# Reading a Three-Helix Minibinder Against an FHA Domain

The target is an FHA domain-containing protein from a Chloroflexota bacterium; FHA domains are best known for recognizing phosphorylated threonine. Every structure and binding effect here is computed, and none has been measured.

Target sequence: MIKCPYCNYENPEGEKLCIKCGLPLSTSITQEGSTRRLEKPSDMVKHPRWGTARLGEERKLLLHIRGYDRPLVVNLTDQLILGRYDTNTGEMPDIDLDAYGAQEHGVSRQHAVIMVAEDALKVMDLGSANATYMNGQKLMAHQARILRDGDELRLGDLHIRVNFA

Starting binder sequence: GPAEEARDEEQFRLMFAKARSYVQQDPDVALRALEILHRNLGNARSRRLRRLIRAFLRWMRRLHGTPEIEEAIAEFERALAQ

How does this 82-residue binder sit? Three of its helices touch the target. Helix 1 carries Leu14, Met15 and Lys18 onto the target loop around Gly22, Leu23 and Pro24, while its Arg20 forms salt bridges with the target's Asp96 and Asp98. Helix 2 covers the neighboring stretch from Glu15 to Lys20. Helix 3 brings Trp59 and Arg62 to the target's Met92, Pro93 and Asp94. This is the first baseline. In each round, ask what the old side chain was doing, and whether the new one can do it too.

## Round 1: Arg39→Glu

Can we order Arg39→Glu, on helix 2, without worrying about losing binding? No, binding is predicted to drop. In the baseline, Arg39's side chain hydrogen-bonds to the backbone of the target's Ile19 and Lys20. Glu39 keeps no steady contact with the target. The likely reason is that a shorter side chain of opposite charge cannot replace the arginine here. The baseline stays.

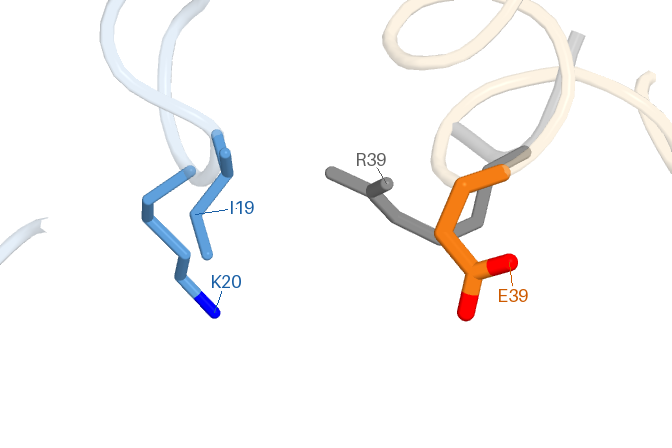
Close-up of Arg39→Glu near the target's Ile19 and Lys20, with the old side chain gray, the new one orange and the target's residues blue. Here and below, any dashes link polar atoms that lie close in one sampled model; a bond that most other predictions lack is treated as absent in the text.

## Round 2: Trp59→Phe

Would swapping the baseline for the Trp59→Phe variant, on helix 3, improve predicted binding? No, the model expects a large setback. Trp59 lies against the target's Met92, and its side chain hydrogen-bonds to the backbone of Pro93 and Asp94. With Phe59 the model cannot place the binder confidently, so no new contacts can be read. Phenylalanine is still aromatic but cannot form tryptophan's hydrogen bonds, which may be what is missed. The baseline stays.

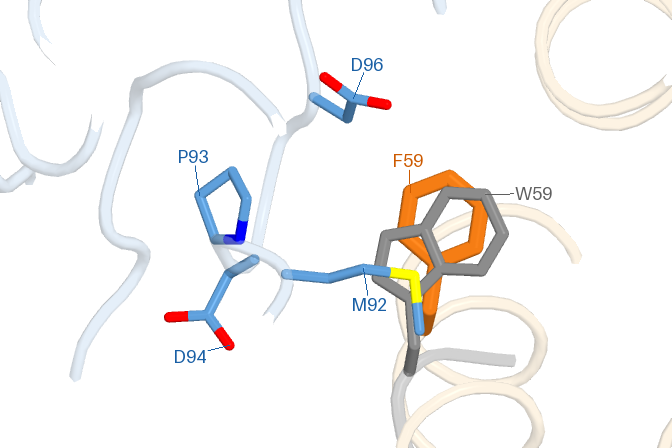
Close-up of Trp59→Phe near the target's Met92, Pro93, Asp94 and Asp96.

## Round 3: Ser21→Val

Can the Ser21→Val variant, on helix 1, out-bind the baseline? No, it is predicted to fall short. Ser21 only grazes the target's Ile29 and Ala99, whereas Val21 sits firmly against both. Yet nearby Ala19 loses its contact with the target's Pro24. Perhaps the bulkier side chain gains its own contacts at a neighbor's expense. The baseline stays.

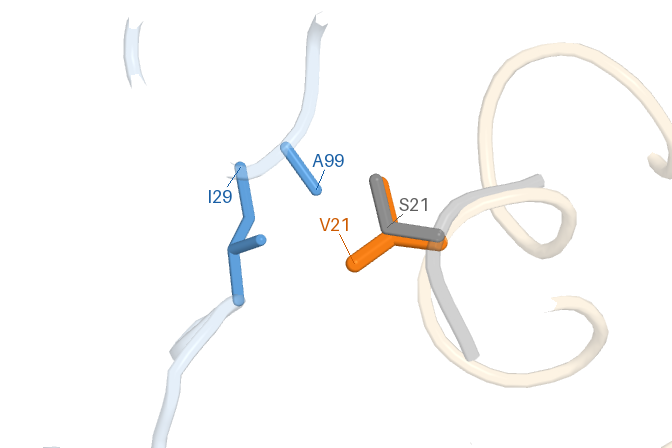
Close-up of Ser21→Val near the target's Ile29 and Ala99.

## Round 4: Tyr22→Leu/Val29→Glu

What is Tyr22→Leu/Val29→Glu, on helices 1 and 2, likely to do to binding? Diminish it, by prediction. Tyr22 rests on the target's Pro24 and Ile29 and hydrogen-bonds through its side chain to the backbone of Ser26 and Ser28; Val29 covers Lys16 and Leu17. Neither replacement holds a steady contact. The binder also shifts, and Lys18, Ala19 and Ile36 lose contacts with Leu23, Pro24 and Gly22 respectively. Leucine cannot make tyrosine's hydrogen bonds, and glutamate gives up valine's greasy surface, but the pair cannot be untangled. The baseline stays.

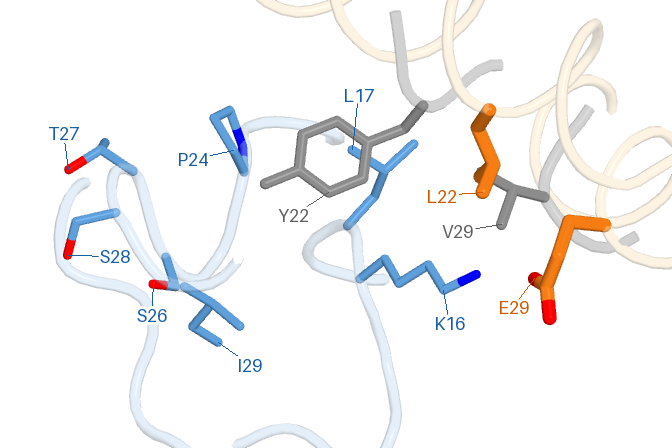
Close-up of Tyr22→Leu/Val29→Glu near the target's Lys16, Leu17, Pro24, Ser26, Thr27, Ser28 and Ile29.

## Round 5: Ala19→Arg

If we put Ala19→Arg into helix 1, does the binder become less sticky toward the target? Yes, much less sticky, by prediction. Ala19 is a small residue resting on the target's Pro24. With Arg19 the model finds no placement it trusts. A long, charged side chain may simply be too big for this close-packed spot. The baseline stays.

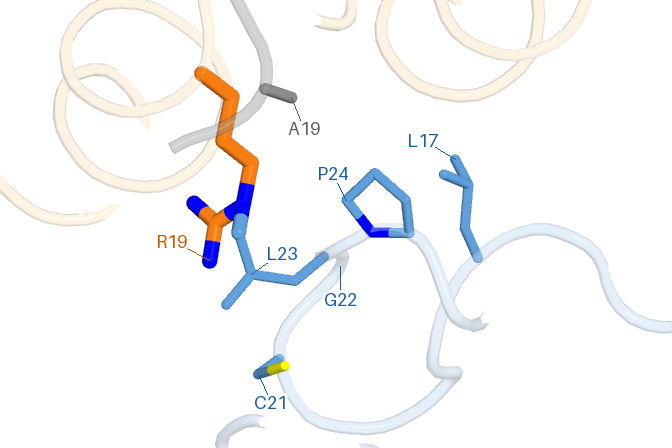
Close-up of Ala19→Arg near the target's Leu17, Cys21, Gly22, Leu23 and Pro24.

## Round 6: Leu14→Ile/Phe16→Asp

Can we order Leu14→Ile/Phe16→Asp, both on helix 1, without worrying? No, binding is predicted to drop sharply. Leu14 contacts the target's Leu23, while Phe16 lies on Tyr85 and Met92. With both replaced, the predicted placement is no longer dependable. Aspartate brings a charge to a place where phenylalanine had oily contacts, a plausible problem, though the isoleucine could share the blame. The baseline stays.

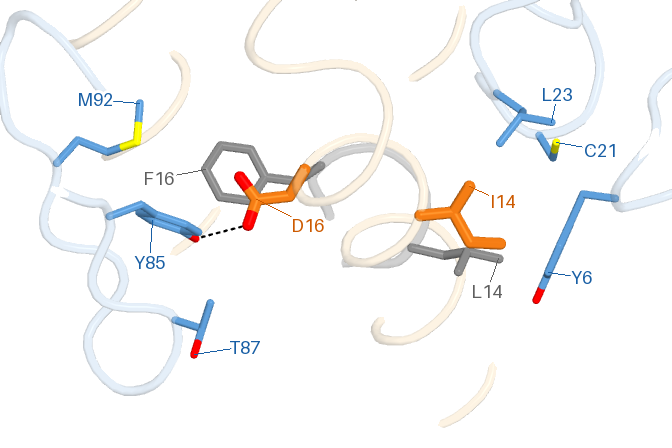
Close-up of Leu14→Ile/Phe16→Asp near the target's Tyr6, Cys21, Leu23, Tyr85, Thr87 and Met92.

## Round 7: Met15→Leu

Would swapping in the Met15→Leu variant, on helix 1, improve on the baseline? No, a setback is predicted. Met15 rests on the target's Gly22. Leucine is also hydrophobic, yet the model loses confidence in the pose. The contacts do not explain why so mild a change should cost binding. The baseline stays.

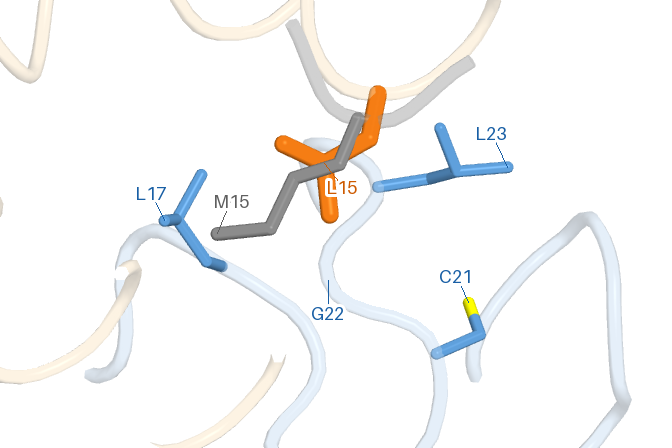
Close-up of Met15→Leu near the target's Leu17, Cys21, Gly22 and Leu23.

## Round 8: Arg20→Gln/Leu63→Phe

Can the Arg20→Gln/Leu63→Phe variant, on helices 1 and 3, out-bind the baseline? No, the prediction is roughly a tie. Arg20 contacts the target's Tyr85 and forms salt bridges with Asp96 and Asp98; Gln20 keeps only Asp96, touching it and hydrogen-bonding to its backbone. Leu63 had shared a backbone-to-backbone hydrogen bond with Asn75, while Phe63 instead covers Thr77, Leu80 and Asp94. The binder shifts, and Gln24 trades contacts with Leu72 and Asp96 for ones with Val74 and Asn75. Perhaps new contacts offset the lost charge pairing, but neither replacement can be judged alone. The baseline stays.

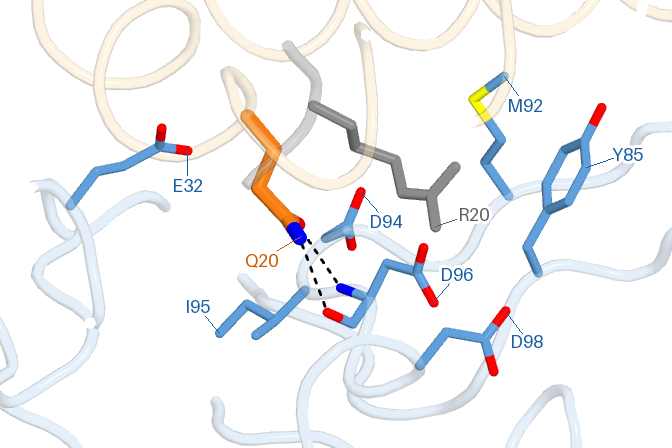
Close-up of Arg20→Gln near the target's Glu32, Tyr85, Met92, Asp94, Ile95, Asp96 and Asp98.

## Round 9: Met15→Arg

What is Met15→Arg likely to do to binding? Diminish it, according to the model. Met15's contact with the target's Gly22 gives way to Arg15 lying on Cys21 and hydrogen-bonding to its backbone. Leu63's backbone also gains a hydrogen bond to Asn75. Against that, Leu14 lets go of Leu23 and Ala19 lets go of Pro24. The larger, charged side chain may disturb its hydrophobic neighbors. The baseline stays.

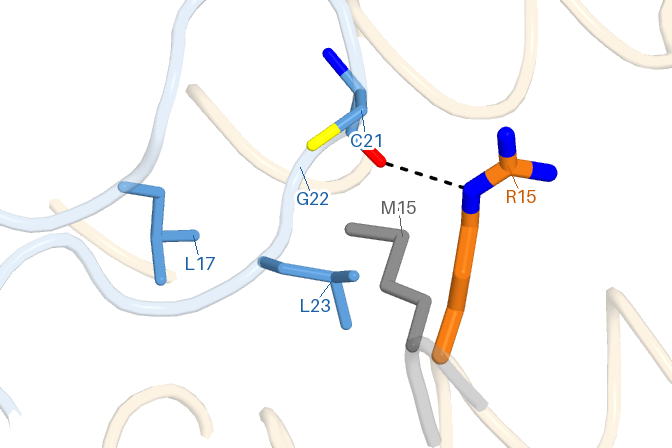
Close-up of Met15→Arg near the target's Leu17, Cys21, Gly22 and Leu23.

## Round 10: Ala33→Ile

If we place Ala33→Ile on helix 2, does the binder become less sticky? Yes, less sticky, by prediction. Ala33 just brushes the target's Leu17. Isoleucine offers more hydrophobic surface, but the model no longer commits to a pose. Extra bulk may not fit here. The baseline stays.

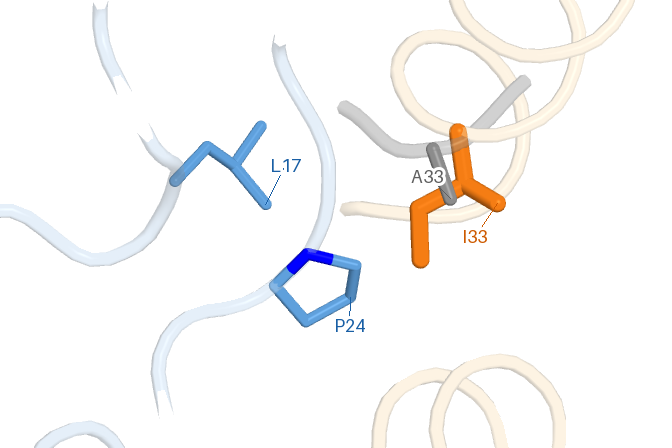
Close-up of Ala33→Ile near the target's Leu17 and Pro24.

## Round 11: Arg32→Glu

Can we order Arg32→Glu, on helix 2, and keep our binding? No, it is expected to drop. Arg32 forms a salt bridge with the target's Glu15. Glu32 cannot, since like charges repel. The binder shifts, leaving Glu32 skimming Tyr6, Pro24 and Ile29, while Leu14, Met15 and Lys18 lose contacts with Leu23, Gly22 and Pro24. The baseline stays.

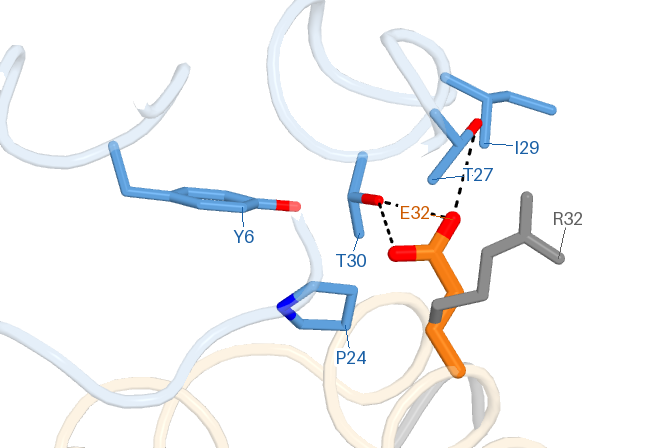
Close-up of Arg32→Glu, with the old binder laid onto the new pose, near the target's Tyr6, Pro24, Thr27, Ile29 and Thr30.

## Round 12: Gln11→Ile

Would swapping the baseline for Gln11→Ile, near the start of helix 1, be an improvement? No, the prediction is a setback. Gln11 lightly touches the target's Lys20 and Cys21, and Ile11 keeps only the light touch on Cys21. Elsewhere, Arg20 gains Met92 and Tyr22 gains Thr30, so the contacts do not account for the loss. The baseline stays.

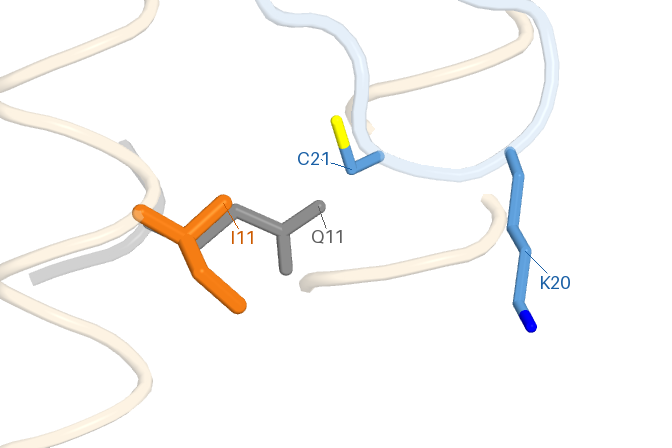
Close-up of Gln11→Ile near the target's Lys20 and Cys21.

## Round 13: Phe16→Asn

Can the Phe16→Asn variant out-bind the baseline? Yes, it is predicted to. Phe16's contacts with the target's Tyr85 and Met92 disappear, but Asn16 hydrogen-bonds to Tyr85, and Phe56 on helix 3 now covers Met92. A small, uncharged polar side chain may suit this spot while another residue supplies the hydrophobic contact. Asn16 is carried forward in the new baseline.

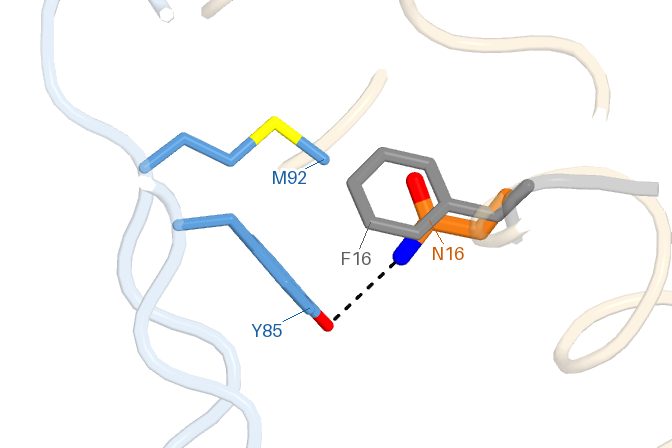
Close-up of Phe16→Asn near the target's Tyr85 and Met92.

## Round 14: Leu14→Met/Asn16→Ile

What is Leu14→Met/Asn16→Ile likely to do to binding? Diminish it greatly, by prediction. Leu14 contacts the target's Leu23, and Asn16 hydrogen-bonds to Tyr85. With both changed, no trustworthy pose emerges. Isoleucine's side chain cannot form that hydrogen bond, which may matter, but methionine's share is unknown. The baseline, with Asn16, stays.

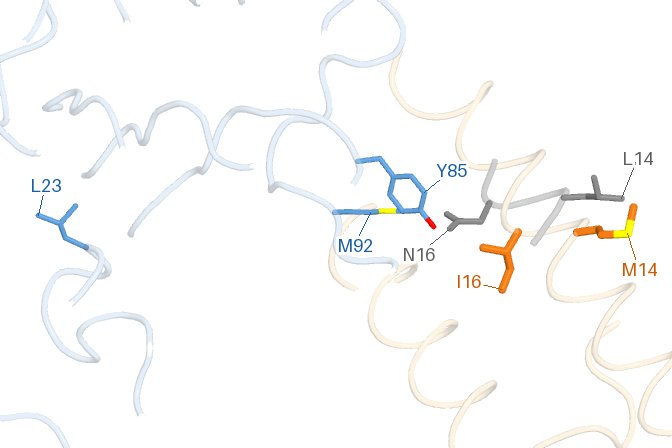
Close-up of Leu14→Met/Asn16→Ile near the target's Leu23, Tyr85 and Met92.

## Round 15: Arg32→Lys/Ala55→Ile

With Arg32→Lys/Ala55→Ile, on helices 2 and 3, does the binder become less sticky? No, it is predicted to become stickier. Lys32 preserves the salt bridge with the target's Glu15 and also lies against it. Ala55 had no steady contact, whereas Ile55 covers Gly90 and Glu91. Ala19 meanwhile moves from Pro24 to Leu17. The added hydrophobic contact may help, though the two replacements were not separated. Both join the baseline.

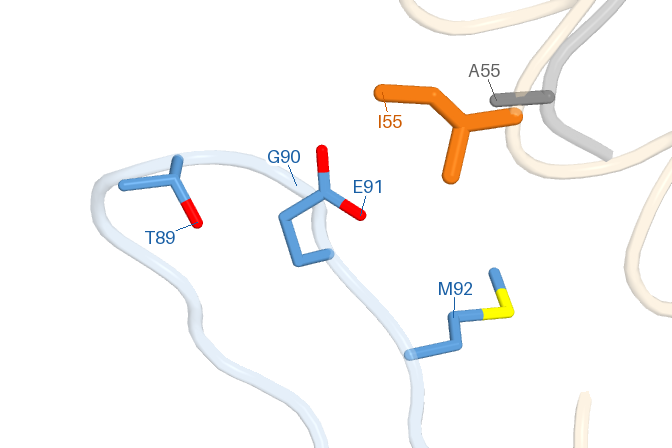
Close-up of Ala55→Ile near the target's Thr89, Gly90, Glu91 and Met92.

## Round 16: Ala19→Ser

Can we order Ala19→Ser without fearing a loss? Yes, binding is predicted to improve. Ser19 keeps Ala19's contact with the target's Leu17 and adds a side-chain hydrogen bond to the backbone of Gly22. Tyr22 also gains one to the backbone of Ser28. Serine is probably small enough to fit while adding a polar group. Ser19 joins the baseline.

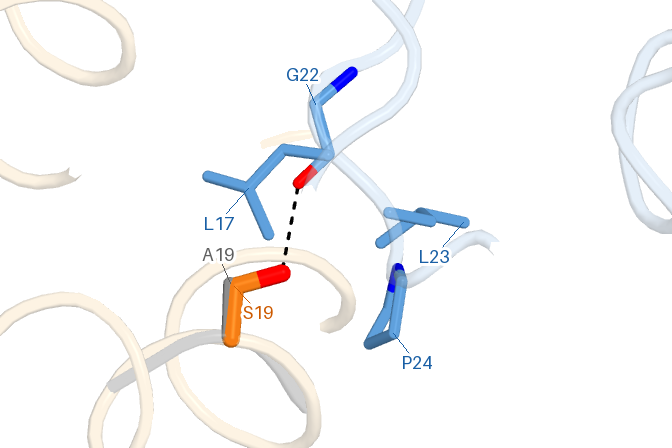
Close-up of Ala19→Ser near the target's Leu17, Gly22, Leu23 and Pro24.

## Round 17: Lys18→Ala/Ser21→Ala

Would swapping the baseline for Lys18→Ala/Ser21→Ala, on helix 1, improve matters? No, a large setback is predicted. Lys18 lies across the target's Tyr6 and Pro24, while Ser21 barely meets Ala99. With two alanines the model has no reliable pose. Losing lysine's long side chain may be the greater cost, but the pair leaves that open. The baseline stays.

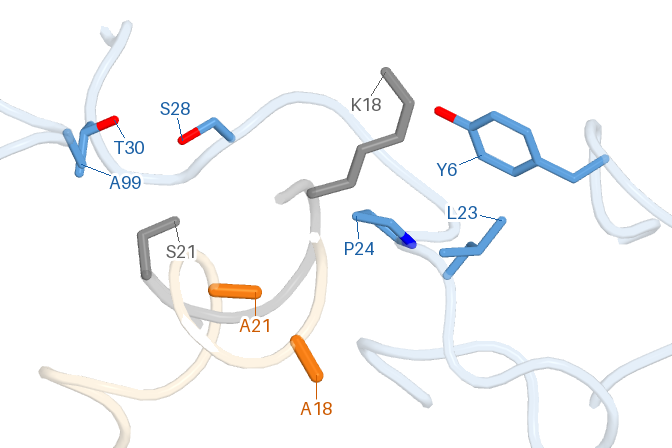
Close-up of Lys18→Ala/Ser21→Ala, laid onto the earlier design's pose, near the target's Tyr6, Leu23, Pro24, Ser28, Thr30 and Ala99.

## What does this target want from a binder?

The best design overall is the baseline from round 16, carrying Phe16→Asn, Ala19→Ser, Arg32→Lys and Ala55→Ile. It is predicted to bind far better than the starting design.

Final binder sequence: GPAEEARDEEQFRLMNAKSRSYVQQDPDVALKALEILHRNLGNARSRRLRRLIRIFLRWMRRLHGTPEIEEAIAEFERALAQ

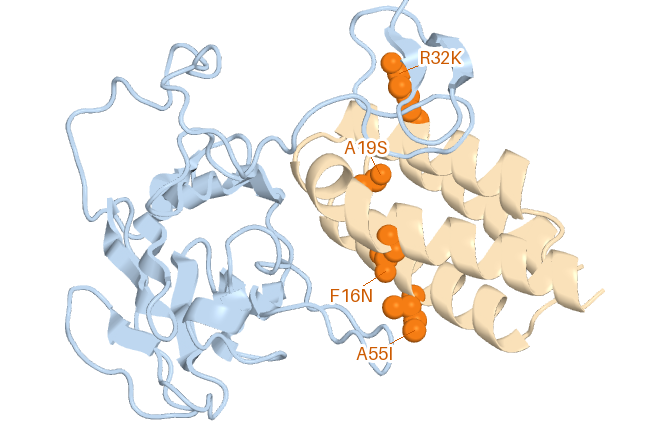
The whole final complex, with the target pale blue, the binder pale orange and the side chains that differ from the start shown as orange spheres.

On helix 1, the predictions favor methionine at 15, against the target's Gly22; both leucine and arginine do worse. Position 19 wants something small, and serine's hydrogen bond to Gly22 appears to help where arginine fails. Position 16 favors asparagine beside Tyr85 over phenylalanine; aspartate and isoleucine fare badly there, but only alongside changes at Leu14. Keeping Leu14, Lys18 and Tyr22 looks prudent, though each was changed only in a pair.

On helix 2, position 32 favors a positive charge facing the target's Glu15, and position 39 favors arginine, which reaches the backbone of Ile19 and Lys20. Glutamate is predicted to hurt at both. On helix 3, Trp59 looks hard to replace, and isoleucine at 55 is promising but unproven on its own.

What should be avoided? Extra bulk at 21 and 33, where valine and isoleucine are each predicted to hurt, and the assumption that more contact always means better binding: valine at 21 gains contacts and still falls behind.